The target is an anti-anti-sigma factor from Chitinivorax.

Target sequence: MQIRTERSDRKMKLILAGYFTFDAYREFKNQYTPLLESGDFSELEIDLGQVEYLDSSALGMLLLLRERMDNKPVVLSNAQGTVKQVLEVANFHHLFTMR

Starting nanobody, numbered sequentially along the chain: QVQLQESGGGLVQAGGSLRLSCAVSGSFIVILTSDWYRQAPGKQRELVASLPMFGSPNYADSVKGRFTITRDNAKNTVYLQMNSLKPEDTAVYYCHARVLRFRSTSPLGHYWGQGTQVTVSS

This is the structural model for those sequences.
């Protein structure tokens, strides 16, 4: 899985591409951890538009990120196809802002 | 509809071993964290071991090196291997899990088993 980071003012965006599975754990954690440590942002967006597949490990990684954000909003954006269906079945709109 | 059921408790001599099991039942679930707590008579319930979804287990100082928490994801079962048992380990042991449930309006939940008695005699 590839991850790009974009920043606009106090909003941070991680753009994920490929397969969001357990193998992505280290890279995903390494990308967001410096953002958490800085504290210089008001929201974090996870752009799922180029994610082809995610599994239960990916759901767990998103939930772990949500806990570490401690009331700062986490946005899940642009989910497509099967990825969108999984997030809907998990009712992630109760836990994340989804757009 | 998520249920946790402990087994494997009982009476054991000091220095002995026991293996506790916690079966997590339910359809369309993901187990996020798995923990073992214990409560001795007249004392507060205390965390014994915690197994996060990612990373290493954590243990109470009183059990480090003697207890090992593991999970079999295929069976949705959590284990606590307890070695070198001491009378001070006598307690009711409780399984706890954080679980994501699909198709639920409250998708995250905390679930407890009923507990299993462990008694360590001198």
């Amino acid at each position: 899985m590839q991850i790009r980071t974009e920043r606009s003012d106090r909003k941070m965006k991680l753009i994920l591409a490929g397969y969001f599975t357990f193998d992505a754990y280290r890279e995903f954690k390494n990308q967001y951890t410096p953002l958490l440590e800085s504290g210089d942002f008001s929201e974090l967006e996870i752009d799922l538009g180029q994610v082809e597949y995610l599994d239960s490990s990916a759901l767990g990684m998103l939930l772990l990120l949500r806990e570490r954000m401690d009331n700062k909003p986490v946005v899940l954006s642009n989910a497509q196809g099967t990825v969108k269906q999984v997030l809907e079945v998990a009712n992630f709109h109760h836990l994340f802002t989804m757009r | 509809q998520v249920q946790l059921q402990e087994s494997g408790g009982g009476l054991v001599q000091a220095g002995g071993s026991l293996r506790l099991s916690c079966a997590v039942s339910g359809s369309f679930i993901v187990i996020l964290t798995s923990d073992w707590y214990r409560q001795a008579p007249g004392k507060q319930r205390e965390l014994v071991a915690s197994l996060p979804m990612f990373g290493s287990p954590n243990y109470a100082d009183s059990v480090k090196g003697r207890f090992t928490i593991t999970r079999d994801n295929a069976k949705n079962t959590v284990y606590l291997q307890m070695n070198s048992l001491k009378p001070e380990d006598t307690a009711v042991y409780y399984c706890h899990a954080r679980v994501l449930r699909f198709r639920s309006t409250s998708p995250l939940g905390h679930y407890w088993g009923q507990g299993t008695q462990v008694t360590v005699s001198s």

All the structures and effects on binding described here are a model's predictions, not measurements.

The first trial is Arg103Asn, in the binder's CDR3 loop, where the arginine's backbone forms a hydrogen bond with the backbone of the target's Val89. Placed in the starting design, the mutation shifts predicted binding sharply for the worse. The variant has no reliable modelled position on the target. Asparagine could in principle make the same backbone bond, so the side chain seems to matter too. The starting design remains the current lead.

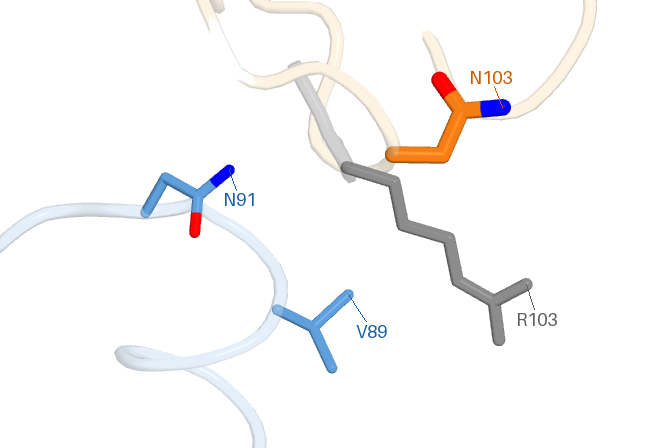
Arg103Asn overlaid on the earlier pose, with the old side chain in gray, the new one in orange and the target's Val89 and Asn91 in blue. Here and below, any dashes link polar atoms that lie close in one sampled model; the text goes by what most predictions agree on, which may be fewer bonds.

Next comes Leu32Arg+Phe54Ile. Leu32, in CDR1, rests against the target's Leu63, while Phe54, in CDR2, nestles among the target's Phe22, Tyr25, Ser57, Gly60 and Met61. Taken together, the mutations appear to strongly disfavor binding in the model, and no convincing complex emerges. Putting a charge beside a leucine could be costly, as could removing a well-surrounded ring, but this trial cannot separate the two.

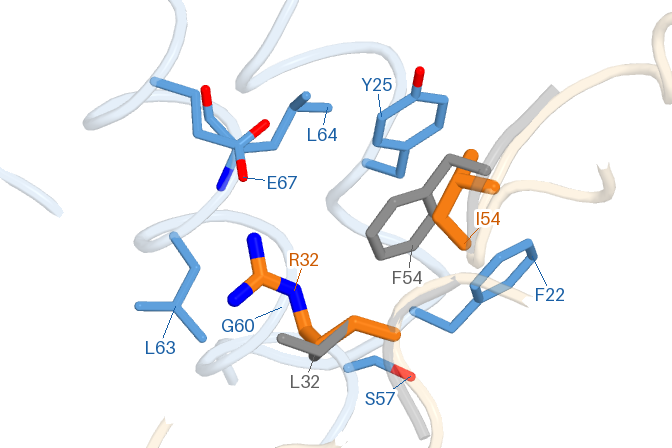
Leu32Arg+Phe54Ile overlaid on the earlier pose, near target residues including Phe22, Tyr25 and Leu63.

Arg103Leu+Pro107Gly changes two CDR3 residues: the arginine whose backbone bonds to the target's Val89, and a proline that leans on the target's Leu95. The calculations indicate that the pair heavily disfavors complex formation. They leave the new contacts uncertain. Glycine may loosen a loop that proline held in shape, although the leucine could also be responsible.

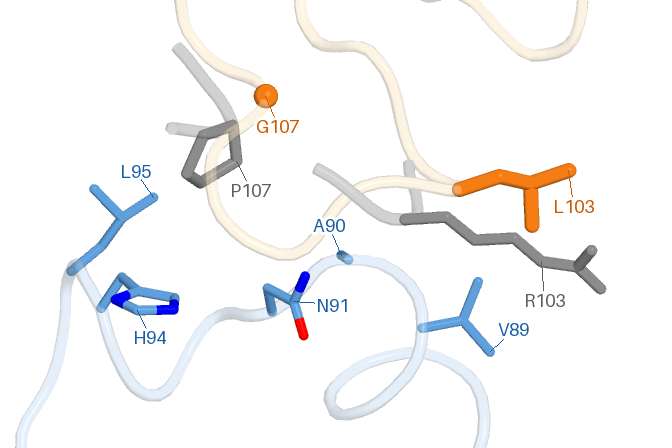
Arg103Leu+Pro107Gly overlaid on the earlier pose, with the target's Val89, Ala90, Asn91, His94 and Leu95.

Thr105Ser removes a methyl group from a CDR3 residue that only grazes the target's Asn91 and His94. Relative to the current lead, it makes the predicted interaction neither appreciably stronger nor weaker. Serine brushes the same residues just as lightly, which suggests that the methyl contributes little. The current lead keeps its threonine.

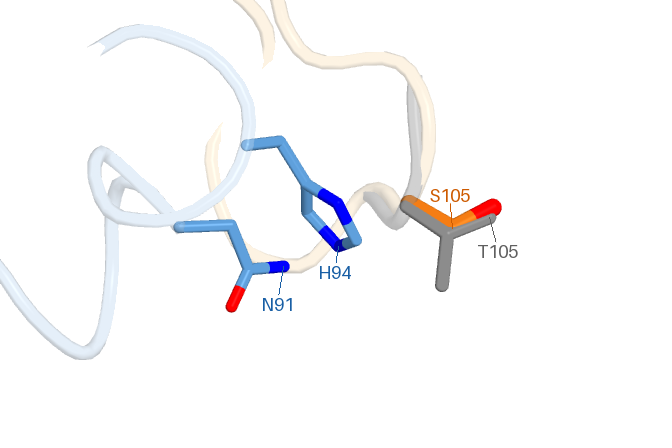
Thr105Ser beside the target's Asn91 and His94.

Thr105Pro replaces that same threonine, at the fringe of the target's Asn91 and His94, with a ring that restricts the backbone. In the current lead, it shifts predicted binding very unfavorably. The model no longer settles on a bound arrangement. Proline may impose a shape that this version of the loop accommodates poorly, and the mutation is set aside.

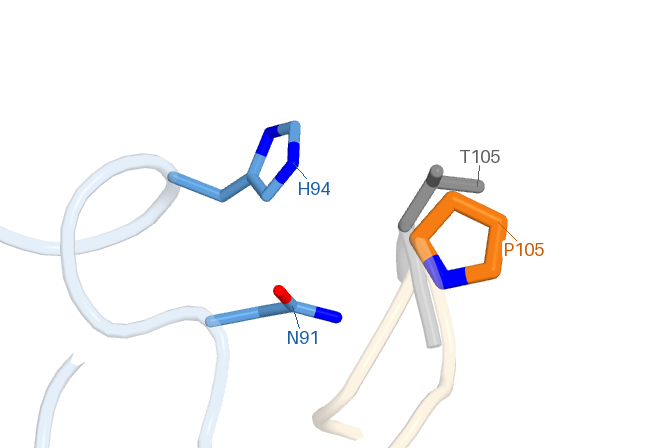
Thr105Pro with the target's Asn91 and His94.

Phe54Ile now appears alone, changing the CDR2 ring that sits between the target's Phe22 and Tyr25 and the helix bearing its Gly60. Taken on its own, the mutation is predicted to disfavor binding greatly. It gives no trustworthy pose, so losing the ring is enough to upset the complex even with the binder's Leu32 intact. A glycine leaves room on a helix surface, and a flat ring probably fills that space better than a shorter, branched isoleucine.

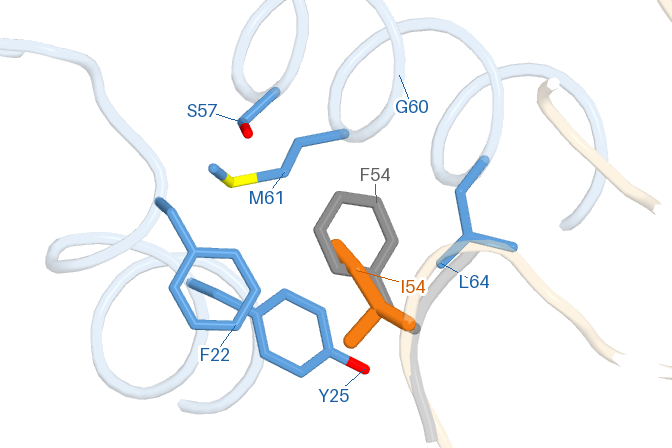
Phe54Ile overlaid on the earlier pose, among the target's Phe22, Tyr25, Ser57, Gly60, Met61 and Leu64.

Arg103Tyr puts an aromatic side chain where arginine engages the target's Val89 through the backbone. The calculations indicate that it strongly favors complex formation. Tyrosine keeps the backbone hydrogen bond and also packs against Val89. Covering a nonpolar valine with a broad ring is a plausible source of the gain. Arg103Tyr is carried forward into the current lead.

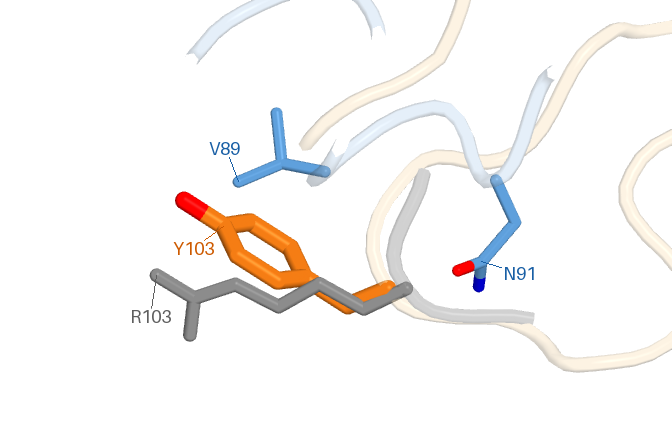
Arg103Tyr next to the target's Val89 and Asn91.

Phe54Leu+Leu108Tyr alters both the CDR2 ring over the target's Gly60 and a CDR3 leucine that touches the target's Leu63 and Leu95. Relative to the current lead, the pair makes the modelled interaction far weaker. The binder cannot be placed with confidence. Leucine may underfill the space at 54, or tyrosine may crowd the one at 108, but their separate effects are unknown.

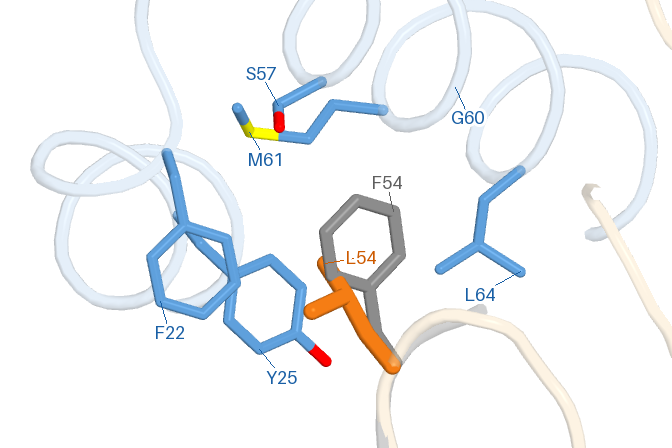
Phe54Leu overlaid on the earlier pose, near target residues including Phe22, Tyr25 and Gly60.

In Ser56Gly+Thr105Pro, the binder's Ser56 is a CDR2 residue with no consistent target contact, and Thr105 is the one that skims the target's Asn91 and His94. Placed in the current lead, the pair shifts predicted binding favorably, and both mutations are kept. Gly56 still has no regular partner, but the backbone of Pro105 now forms a hydrogen bond to His94, and Pro107 lies against His94 as well as Leu95.

The same proline was predicted to do much harm in the starting design, so its effect seems to depend on context. Tyr103 may seat the loop so that a rigid residue fits, or Gly56 may help indirectly. Neither new mutation can take sole credit.

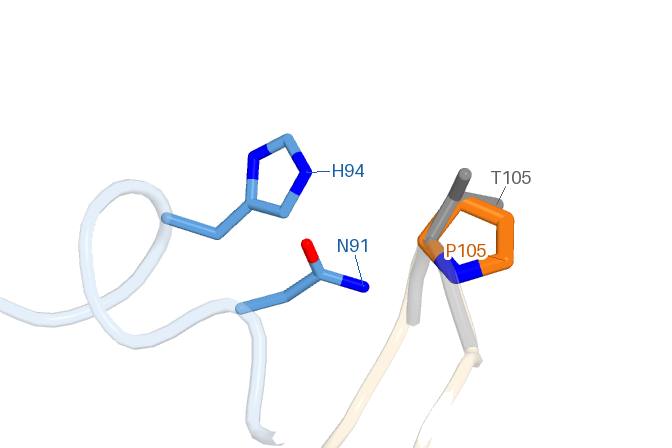
Thr105Pro alongside the target's Asn91 and His94.

Met53His+Pro107Lys replaces a CDR2 methionine lying on the target's Gly60 and the proline against the target's His94 and Leu95. Together, these appear to disfavor modelled binding severely. No dependable contacts can be read from the result. Both mutations bring polar groups to sites of largely nonpolar packing, and either might account for the loss.

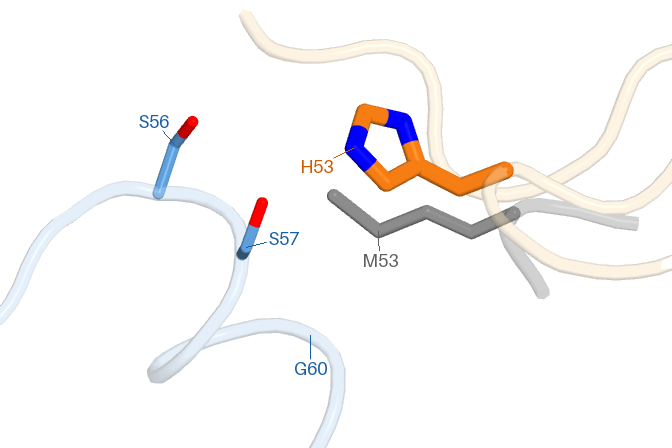
Met53His overlaid on the earlier pose, with the target's Ser56, Ser57 and Gly60.

Met53Leu exchanges the methionine on the target's Gly60 for another hydrophobic residue. By the calculations, it strongly disfavors complex formation, leaving the binder's position unresolved. Being nonpolar is apparently not enough here. Methionine's slender, flexible chain may lie against the helix in a way that a forked leucine cannot.

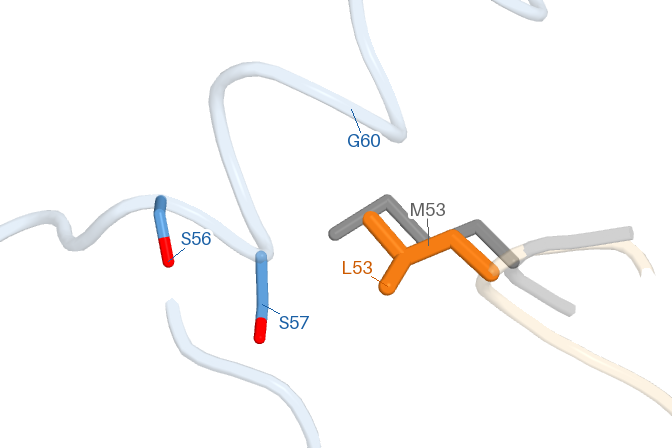
Met53Leu near the target's Ser56, Ser57 and Gly60.

Tyr103Arg+Pro105Ser changes the tyrosine on the target's Val89 and the proline bonded to the target's His94. Compared with the current lead, the predicted interaction is much weaker. Arg103 retains the backbone bond to Val89 but loses the packing, while Ser105 makes only glancing contact with Asn91 and His94, without the hydrogen bond. Those lost interactions offer a likely explanation, though their shares cannot be separated.

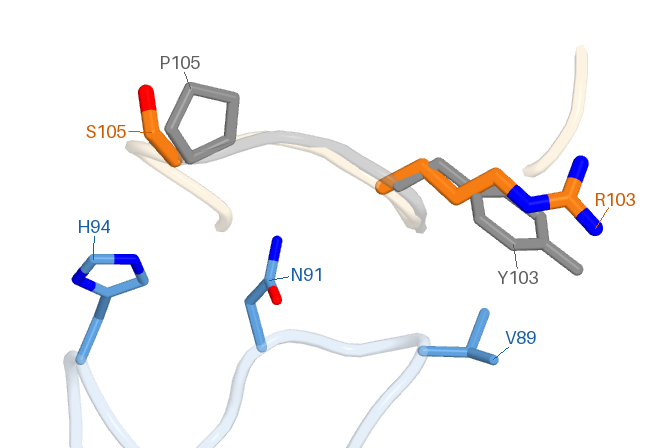
Tyr103Arg+Pro105Ser with the target's Val89, Asn91 and His94.

Phe102Trp+Tyr103Phe swaps neighboring CDR3 aromatics for other aromatics. Phe102 contacts the target's Leu59, Val89 and Ala90, and Tyr103 shares Val89 with it. Introduced into the current lead, the pair shifts computed binding steeply downward, and no well-defined complex is found. Tryptophan may be too bulky at 102, or the tyrosine hydroxyl may matter in a way that the contacts do not show.

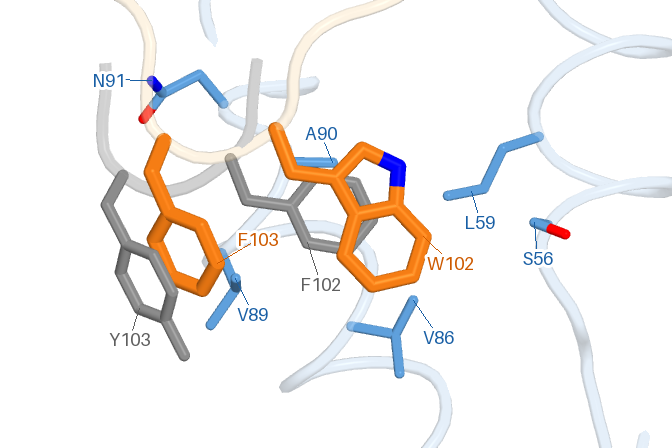
Phe102Trp+Tyr103Phe among target residues including Leu59, Val89 and Ala90.

Phe54Tyr+Arg98Gln adds a hydroxyl to the ring beside the target's Phe22 and Tyr25, and replaces the CDR3 arginine that forms a salt bridge with the target's Glu67. As a pair, they are predicted to disfavor binding heavily. The model offers no firm placement. Neutral glutamine cannot form a salt bridge, and a hydroxyl may be hard to bury at 54, so either could be at fault.

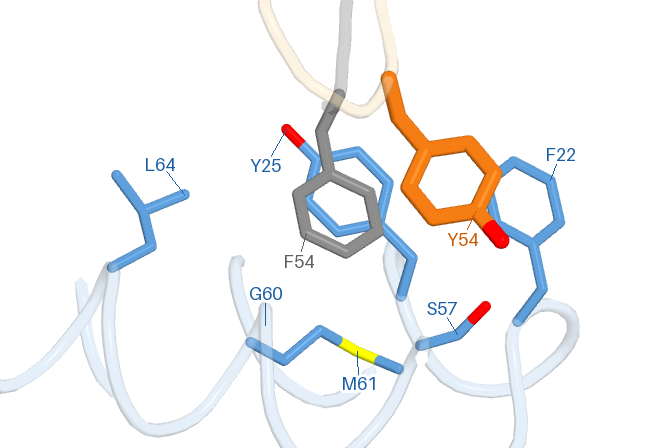
Phe54Tyr overlaid on the earlier pose, near target residues including Phe22, Tyr25 and Met61.

Arg98Tyr+Pro105Tyr puts tyrosines in place of the arginine paired with the target's Glu67 and the proline bonded to the target's His94. The calculations point to far less favorable complex formation, with the binding geometry left in doubt. The variant gives up a positive charge and a backbone constraint at once, and both are plausible costs.

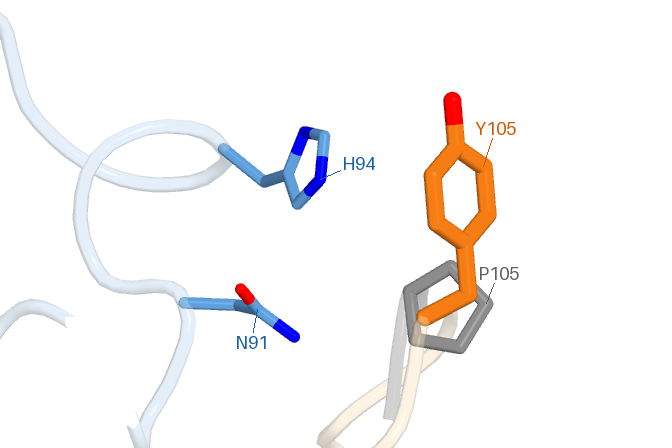
Pro105Tyr beside the target's Asn91 and His94.

Tyr103Leu substitutes an aliphatic side chain for the ring against the target's Val89. Relative to the current lead, it makes the predicted interaction far weaker. Yet leucine keeps both the backbone hydrogen bond and the packing against Val89, so the contacts alone do not explain the drop. Tyrosine's advantage may lie in its size, its flat face or its hydroxyl.

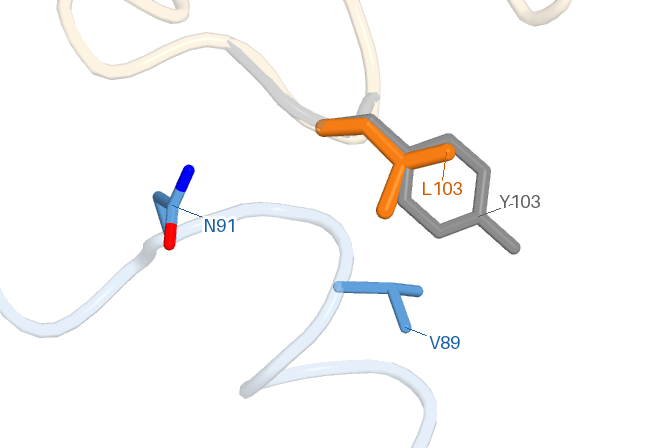
Tyr103Leu next to the target's Val89 and Asn91.

Pro107Leu places a larger nonpolar residue where proline meets the target's His94 and Leu95. In the current lead, it shifts expected binding a long way in the unfavorable direction. The binder has no assured pose. Leucine may crowd the site, or the loop may need proline's restricted backbone.

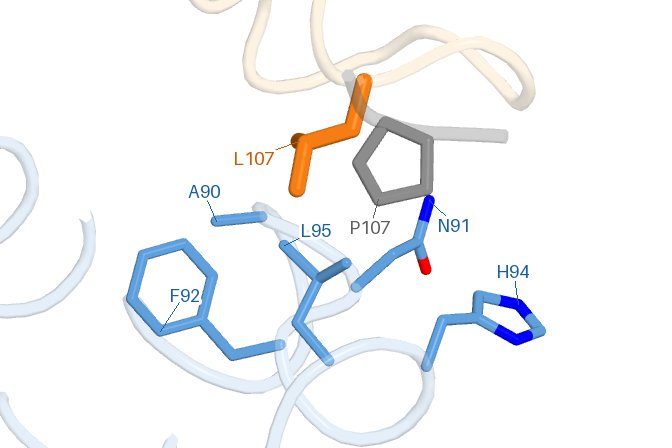
Pro107Leu with the target's Ala90, Asn91, Phe92, His94 and Leu95.

Pro107Val brings a residue closer to proline's size to the same spot against the target's His94 and Leu95. On its own, it appears to disfavor binding strongly in the model, which again cannot place the binder reliably. Since both valine and leucine fare poorly, the ring's shape or its hold on the backbone probably matters more than hydrophobicity alone.

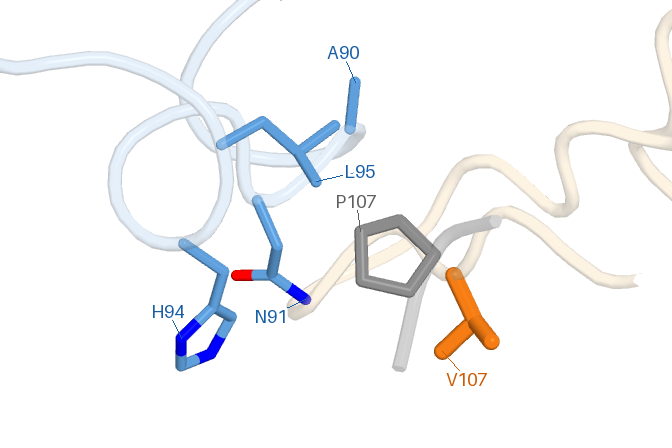
Pro107Val overlaid on the earlier pose, with the target's Ala90, Asn91, His94 and Leu95.

The best design overall carries Ser56Gly+Arg103Tyr+Thr105Pro. It is predicted to bind far better than the starting nanobody, and its interface is modelled with confidence.

Final sequence: QVQLQESGGGLVQAGGSLRLSCAVSGSFIVILTSDWYRQAPGKQRELVASLPMFGGPNYADSVKGRFTITRDNAKNTVYLQMNSLKPEDTAVYYCHARVLRFYSPSPLGHYWGQGTQVTVSS

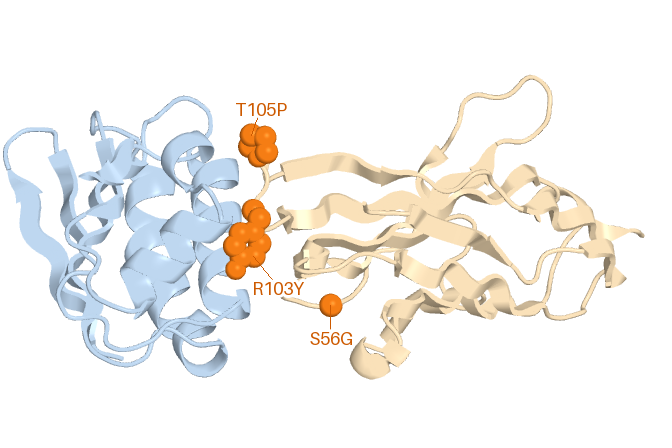
The whole final complex, with the target in pale blue, the binder in pale orange and the side chains that differ from the start as orange spheres.

Against this target, the predictions favor a binder that covers a mostly nonpolar helical surface with closely fitted side chains. In CDR2, that means methionine at 53 on the target's Gly60 and phenylalanine at 54 among its Phe22, Tyr25, Ser57, Gly60 and Met61. In CDR3, it means tyrosine at 103 against the target's Val89, proline at 107 against its His94 and Leu95, and backbone hydrogen bonds from binder residues 103, 104 and 105 to Val89, Asn91 and His94. Proline at 105 is favored only in the company of Tyr103 and Gly56, as far as these trials show.

The binder's Val30, Leu32, Leu100, Phe102 and Leu108 complete the nonpolar face, and Arg98 supplies a positive charge for the target's Glu67. None of these is changed in isolation, so the case for keeping them rests mainly on their modelled contacts.

The predictions argue against replacing the rings at 54, 103 or 107 with branched aliphatic side chains, against leucine at 53, and against asparagine at 103. Combinations that bring charge or extra bulk to the nonpolar face also fare poorly. Even a substitution that looks conservative can carry a large predicted cost here, so a side chain's shape deserves as much attention as its chemical class.